# A minibinder against an actinomycete MarR family regulator

The starting design was a minibinder of 67 residues with three helices, modelled against a MarR family transcriptional regulator from Actinomycetes. All structures and binding outcomes described here came from computation, and none was measured.

Target sequence: MPAKSPKPKKSKASHEVEVRRVYDPPEPVDGVRVLVDRLWPRGMAKGDERIAGVEWCKDVAPSSELRTWYGHEEERFGEFAERYRAELAEGAAGEALAHLRELAAGGPLTLLTSTKAVPLSHAAVLREVLGEG

Starting design: NLAEKNKKLAQETIKDIMLDRKGYKSVEELIEDAYYSFEAMAGEKSGLTKAEAKELLKKALKEYLAQ

The two are predicted to dock like this:
Amino acid sequence: MPAKSPKPKKSKASHEVEVRRVYDPPEPVDGVRVLVDRLWPRGMAKGDERIAGVEWCKDVAPSSELRTWYGHEEERFGEFAERYRAELAEGAAGEALAHLRELAAGGPLTLLTSTKAVPLSHAAVLREVLGEG
Amino acid sequence: NLAEKNKKLAQETIKDIMLDRKGYKSVEELIEDAYYSFEAMAGEKSGLTKAEAKELLKKALKEYLAQ
Repeated sequence: MPAKSPKPKKSKASHEVEVRRVYDPPEPVDGVRVLVDRLWPRGMAKGDERIAGVEWCKDVAPSSELRTWYGHEEERFGEFAERYRAELAEGAAGEALAHLRELAAGGPLTLLTSTKAVPLSHAAVLREVLGEG
Repeated sequence: NLAEKNKKLAQETIKDIMLDRKGYKSVEELIEDAYYSFEAMAGEKSGLTKAEAKELLKKALKEYLAQ
């Protein structure tokens, strides 16, 4: 079952997973911040404070084949999410997901993406997946 | 070994850029972008200078375009 509420209200648990754009200013409430894109944010130097101390978990990103097929078309999001979840069930992506679950168990976790339309992004799918575990 | 790890990372970086990003004004701009991705993943562990990493990425780009 997908996430059951339109948006979780403010969580009582410090382990809630959030998604933010990597270009937004960091907030202390973000907790551990992890970049979940395949590619480094365009135009962002490694020393930029928005990415300082951020772990780059590129292996959790969707495969190149899946990204190319999806193209961020809204009508394809449902099938994209299903296929991405299948990728997350095994292999390097599955190991990376397990790592994210460990981070989420230790406190607040914020997934960072450069994707402009966050609700149509893989990071939105990851947030749902991490909320189920 | 380290050399093979660097080569694989460069190839992966170039493939991802070529599939996901458009609008570079030059090869130099593309390689600069790729370098930041490469360095962020490999860091000092690569054992390469910026110039050496860029040459490796240029080689990966040539290989990508030849297929």

The binder lay across a target loop running from Arg38 to Arg42. From its first helix, Asp16 and Asp20 rested on the target's Leu39 and formed salt bridges with its Arg38 and Arg67, respectively. The binder's Arg21, Tyr24 and Glu29 gathered around the target's Arg42. Along the second helix, Ser37 hydrogen-bonded to the backbone of the target's Trp40, while Ala40 and Met41 lay against the target's Trp56.

Each round was compared with the parent, the best design up to that point.

## Round 1: glutamine in place of Glu52

Glutamine in place of the binder's Glu52 was predicted to be harmless. Neither side chain made lasting contact with the target from this spot on the third helix, so the lost charge probably mattered little. The parent was kept.

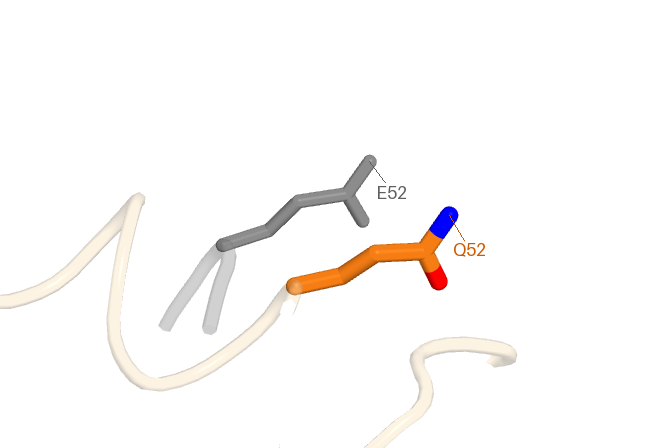
Glutamine in place of Glu52, with the old side chain gray and the new one orange; target residues, blue in the close-ups, are too distant to appear here. In every panel, a dashed line is a polar contact in that particular model; the text counts only contacts that most of the models share.

## Round 2: serine in place of Lys15

With serine in place of the binder's Lys15, the design ranked about level with the parent, which stayed. This first-helix lysine had no steady partner on the target, and the shorter serine found none either.

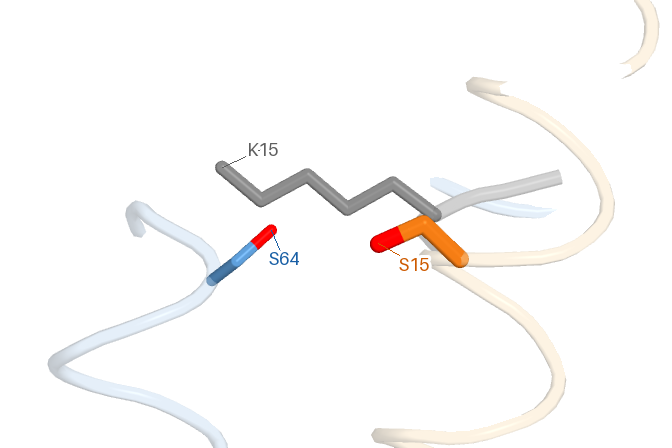
Serine in place of Lys15, shown with the target's Ser64.

## Round 3: asparagine in place of Gly43

Asparagine in place of the binder's Gly43 was predicted to be tolerated. Both residues only grazed the target's Lys46 from the loop after the second helix. The neighboring binder residue Glu44 came to rest against that lysine, to no evident benefit, and the change was not kept.

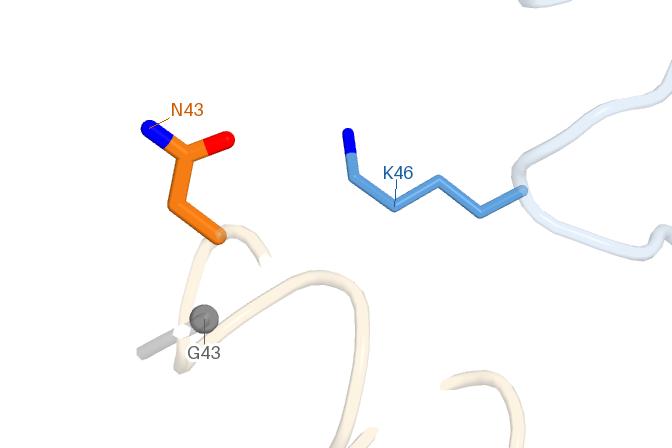
Asparagine in place of Gly43, shown with the target's Lys46.

## Round 4: glutamate in place of Met41

Glutamate in place of the binder's Met41 was predicted to be highly advantageous. Methionine, on the second helix, had lain against the target's Trp56 and Lys58. Glutamate lost the tryptophan contact in this model, but stayed against the lysine and formed a salt bridge with it. Pairing that positive charge was apparently worth more than the hydrophobic contact. This design became the parent.

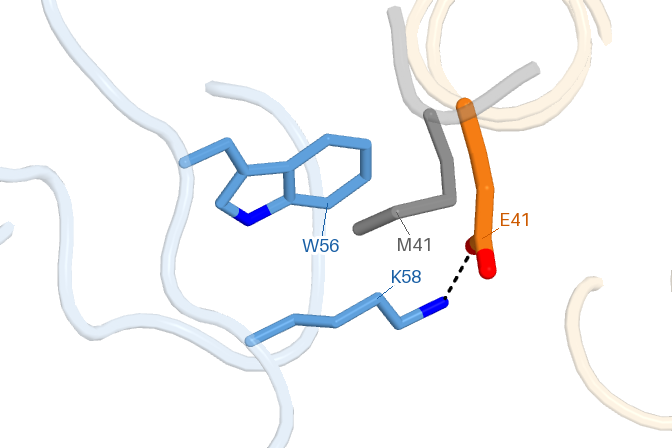
Glutamate in place of Met41, shown with the target's Trp56 and Lys58.

## Round 5: glutamate in place of Lys22

The ranking hardly moved with glutamate in place of the binder's Lys22. This loop residue hydrogen-bonded to the target's Arg42 through its own backbone, before and after, which may explain why reversing the side chain's charge made so little difference. Lysine was retained.

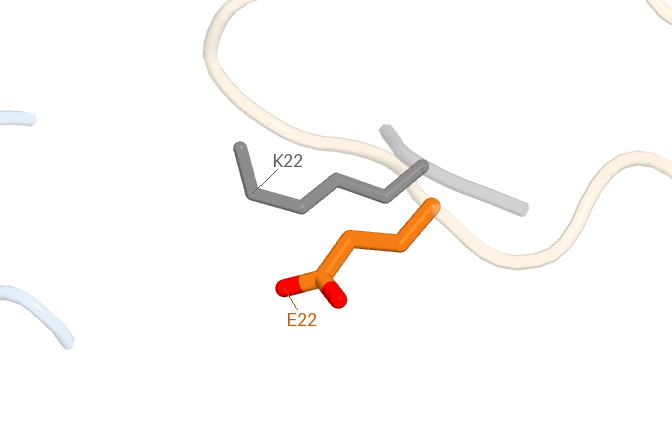
Glutamate in place of Lys22, with no target residue near enough to be drawn.

## Round 6: aspartate in place of Tyr24, lysine in place of Glu29

Aspartate in place of the binder's Tyr24, together with lysine in place of its Glu29, was predicted to be very damaging. The loop tyrosine had lain against the target's Arg42, and the second-helix glutamate had formed a salt bridge with it. Neither replacement held a contact.

The binder's Arg21 also lost its hold on the target loop. Its Asp33 picked up a bridge to Arg42, but its Lys25 brought a like charge close to that arginine. The damage could not be assigned to either change alone, and both were dropped.

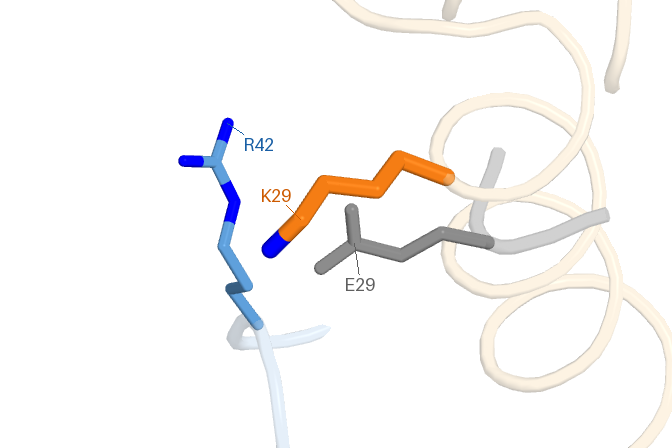
Lysine in place of Glu29, shown with the target's Arg42.

## Round 7: proline in place of Arg21, tryptophan in place of Ala40

A design with proline in place of the binder's Arg21 and tryptophan in place of its Ala40 ranked far lower. The loop arginine had lain on the target's Leu39 and Arg42, and the alanine against the target's Trp40 and Trp56. The variant could not be placed reliably on the target, so its contacts were unknown. Proline restricts a backbone and tryptophan needs much more room than alanine, so either could have been responsible. Neither was kept.

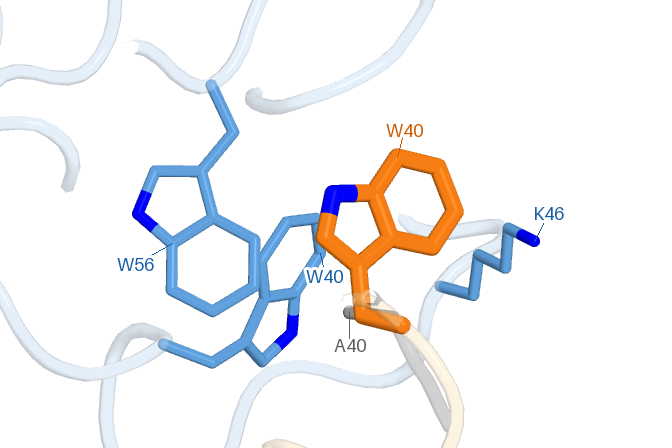
Tryptophan in place of Ala40, overlaid on the parent's pose with the target's Trp40, Lys46 and Trp56.

## Round 8: asparagine in place of Tyr36

Asparagine in place of the binder's Tyr36 was predicted to be helpful. The aromatic ring on the second helix had only brushed the target's Trp40, and the small polar amide did the same, so the contacts did not explain the gain. The new parent carried both Asn36 and Glu41.

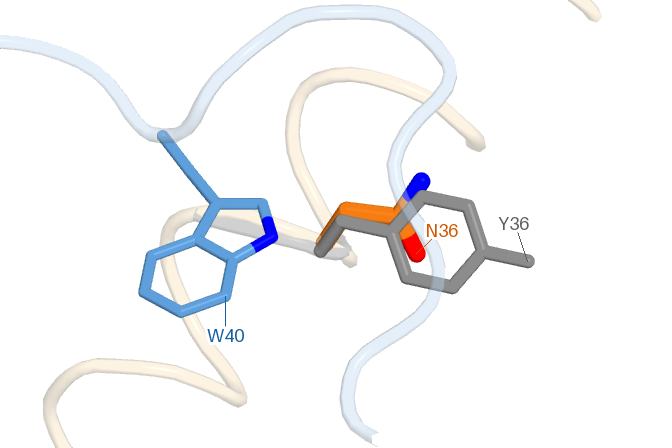
Asparagine in place of Tyr36, shown with the target's Trp40.

## Round 9: glutamine in place of Arg21

Glutamine in place of the binder's Arg21 ranked far lower and was discarded. Arginine had stretched over the target's Leu39 and Arg42 and hydrogen-bonded to the backbone of its Trp40. The shorter, polar glutamine kept none of this.

The binder's Asp16, Lys22 and Ser37 also lost polar links to the target, while its Asp33 gained contacts with the target's Arg42 and Gly43. These shifts suggested that position 21 helped seat the surrounding interface.

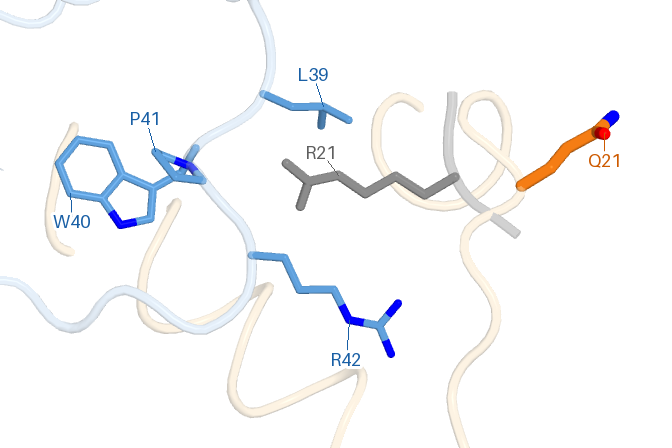
Glutamine in place of Arg21, shown with the target's Leu39, Trp40, Pro41 and Arg42.

## Round 10: glutamate in place of Asp16

Glutamate in place of the binder's Asp16 was predicted to be harmful. In this parent, the first-helix aspartate lay against the target's Arg38 and Leu39 and formed a salt bridge with its Arg67. Glutamate preserved all of that and added a hydrogen bond to the target's Ser64, so the contacts gave no reason for the decline. The longer side chain may have fitted less comfortably. Aspartate stayed.

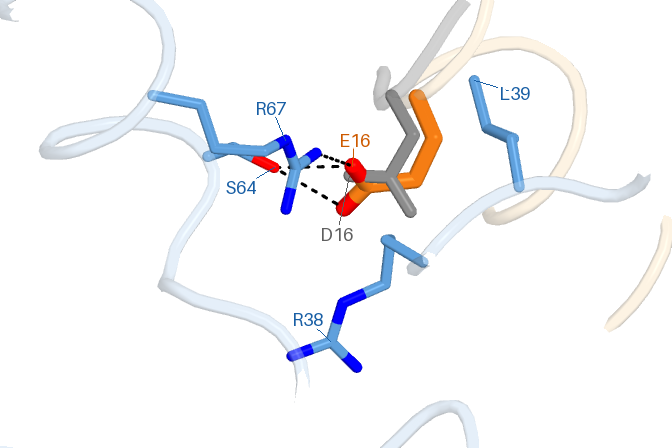
Glutamate in place of Asp16, shown with the target's Arg38, Leu39, Ser64 and Arg67.

## Round 11: valine in place of Glu29, glycine in place of Glu39

Valine in place of the binder's Glu29, combined with glycine in place of its Glu39, was predicted to be severely damaging. The salt bridge from position 29 to the target's Arg42 disappeared, as did the faint touch from position 39 to the target's Lys46. Both replacements also favor helices less than glutamate does, so the second helix may have suffered. Their effects could not be separated, and the parent stood.

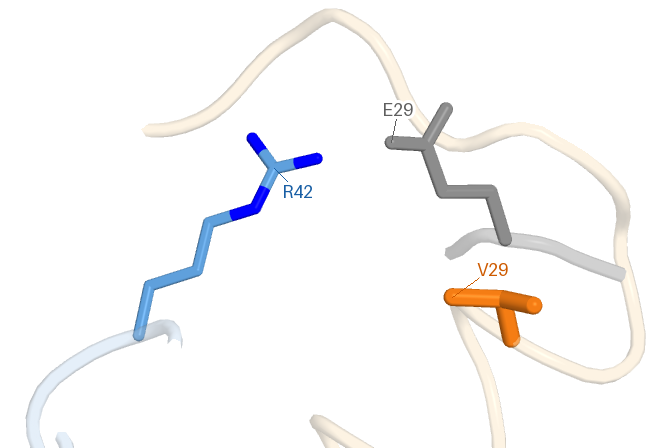
Valine in place of Glu29, shown with the target's Arg42.

## Round 12: methionine in place of Arg21

Methionine in place of the binder's Arg21 was predicted to be tolerated, leaving the parent unchanged. It lost the hydrogen bond to the target's Trp40 but still lay on Leu39 and Arg42. The binder's Asp16 and Ile17 lost contacts, while its Asp33 gained the same ones as in the glutamine variant. The contrast with glutamine suggested that a long side chain with a nonpolar stretch mattered more here than charge or hydrogen bonding.

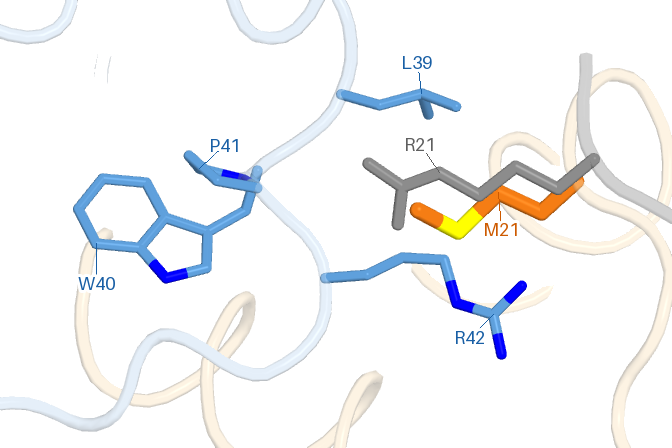
Methionine in place of Arg21, shown with the target's Leu39, Trp40, Pro41 and Arg42.

## Round 13: phenylalanine in place of Glu29

Phenylalanine in place of the binder's Glu29 ranked far lower and was not kept. The salt bridge to the target's Arg42 was gone, and although aromatic rings can stack on arginine, this one found no steady contact. The binder's Glu39 settled against the target's Lys46 without making up the loss. As a lone change, this pointed to the importance of Glu29 itself.

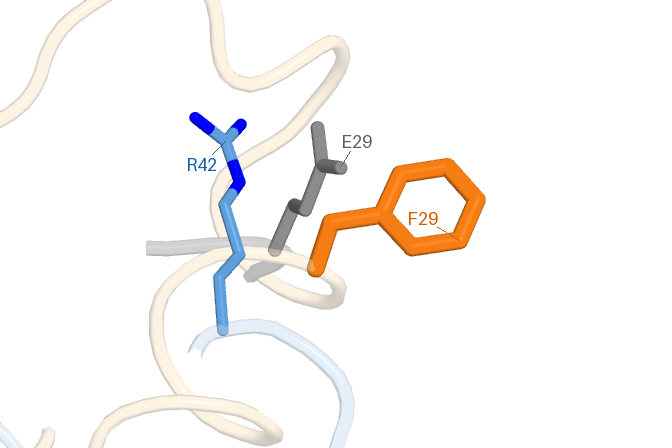
Phenylalanine in place of Glu29, shown with the target's Arg42.

## Round 14: leucine in place of Ala40

Leucine in place of the binder's Ala40 was predicted to be very harmful. Alanine's methyl group had nestled against the target's Trp40 and Trp56. Leucine kept the first contact but exchanged Trp56 for the target's Lys46. The space was probably too tight for a larger side chain, which would also fit the earlier tryptophan variant. Alanine was retained.

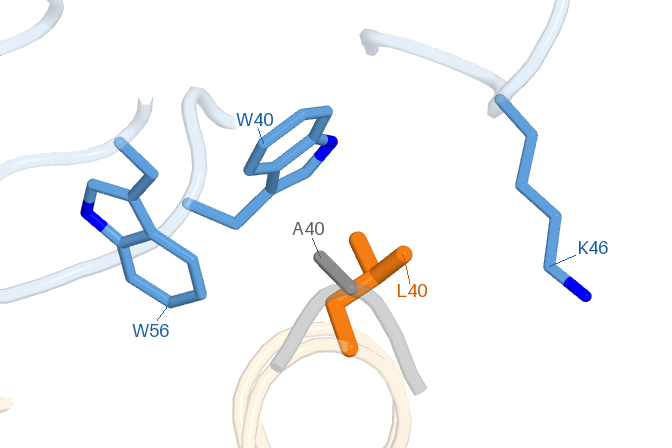
Leucine in place of Ala40, shown with the target's Trp40, Lys46 and Trp56.

## Round 15: glutamine in place of Glu29

With glutamine in place of the binder's Glu29, the design ranked lower, though less drastically than with phenylalanine. Glutamine has nearly the same shape as glutamate but no charge, and it did not hold the target's Arg42. Other contacts shifted too: the binder's Asp16 switched from the target's Arg67 to its Lys58, and the binder's Ile17 and Ser37 let go of the target loop. Every replacement at position 29 had lost the salt bridge and appeared in a lower-ranked design, suggesting that the negative charge mattered. Glutamate stayed.

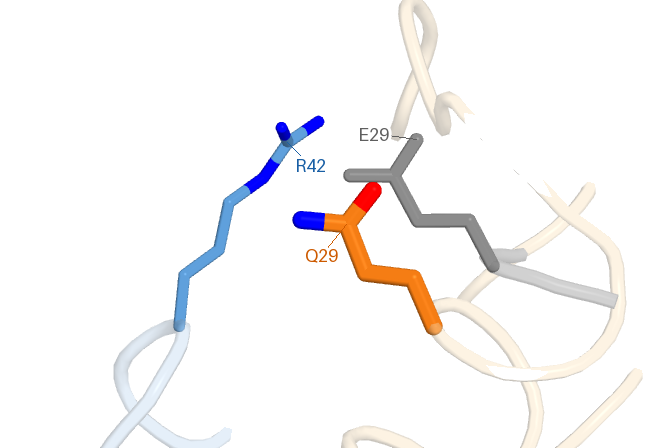
Glutamine in place of Glu29, shown with the target's Arg42.

## Round 16: aspartate in place of Glu39, arginine in place of Lys58

Aspartate in place of the binder's Glu39, along with arginine in place of the binder's Lys58, was predicted to be advantageous. Both changes preserved charge. Position 39 still only skimmed the target's Lys46, and position 58, on the third helix, had no steady target contact before or after. The contacts did not account for the gain, and neither change could be credited alone. Both were kept.

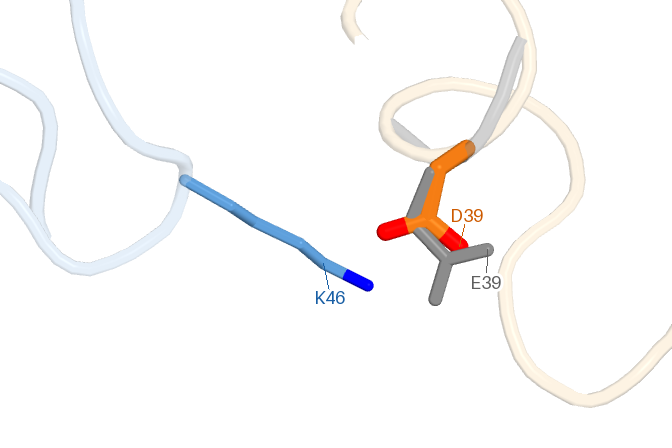
Aspartate in place of Glu39, shown with the target's Lys46.

## The final design

The design from round 16 was the best overall. It carried Asn36, Asp39, Glu41 and Arg58, ranked far higher than the start, and had a confidently predicted interface.

Final design: NLAEKNKKLAQETIKDIMLDRKGYKSVEELIEDAYNSFDAEAGEKSGLTKAEAKELLRKALKEYLAQ

In this model the binder's Glu41 touched the target's Trp56 as well as bridging to its Lys58. The binder's Asp16 paired with both Arg38 and Arg67 of the target, and its Lys15 now reached the target's Glu65.

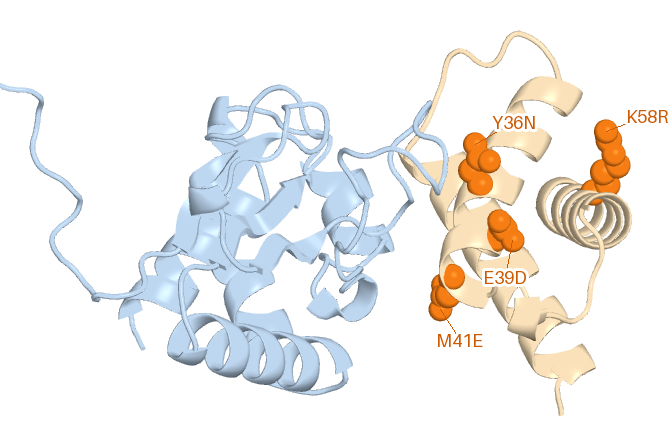
The final complex, with the target pale blue, the binder pale orange and the side chains that differ from the start as orange spheres.

## What this target wants from a binder

The predictions favored acidic side chains facing the target's basic ones: glutamate at binder position 41 for Lys58, glutamate at 29 for Arg42, and aspartate at 16 for Arg38 and Arg67. They also favored a long arginine or methionine at 21, lying over the target's Leu39 and Arg42, and a small alanine at 40 against its tryptophans. The binder's Ile17, Asp20, Tyr24 and Ser37 and the backbone at 22 completed the modelled interface, though none was tested in isolation. At the edges, asparagine at 36 and the pairing of Asp39 with Arg58 were preferred for reasons that remained unclear.

The changes to avoid, by these predictions, were removing the negative charge at 29, adding bulk at 40, placing glutamine at 21 and lengthening the acid at 16.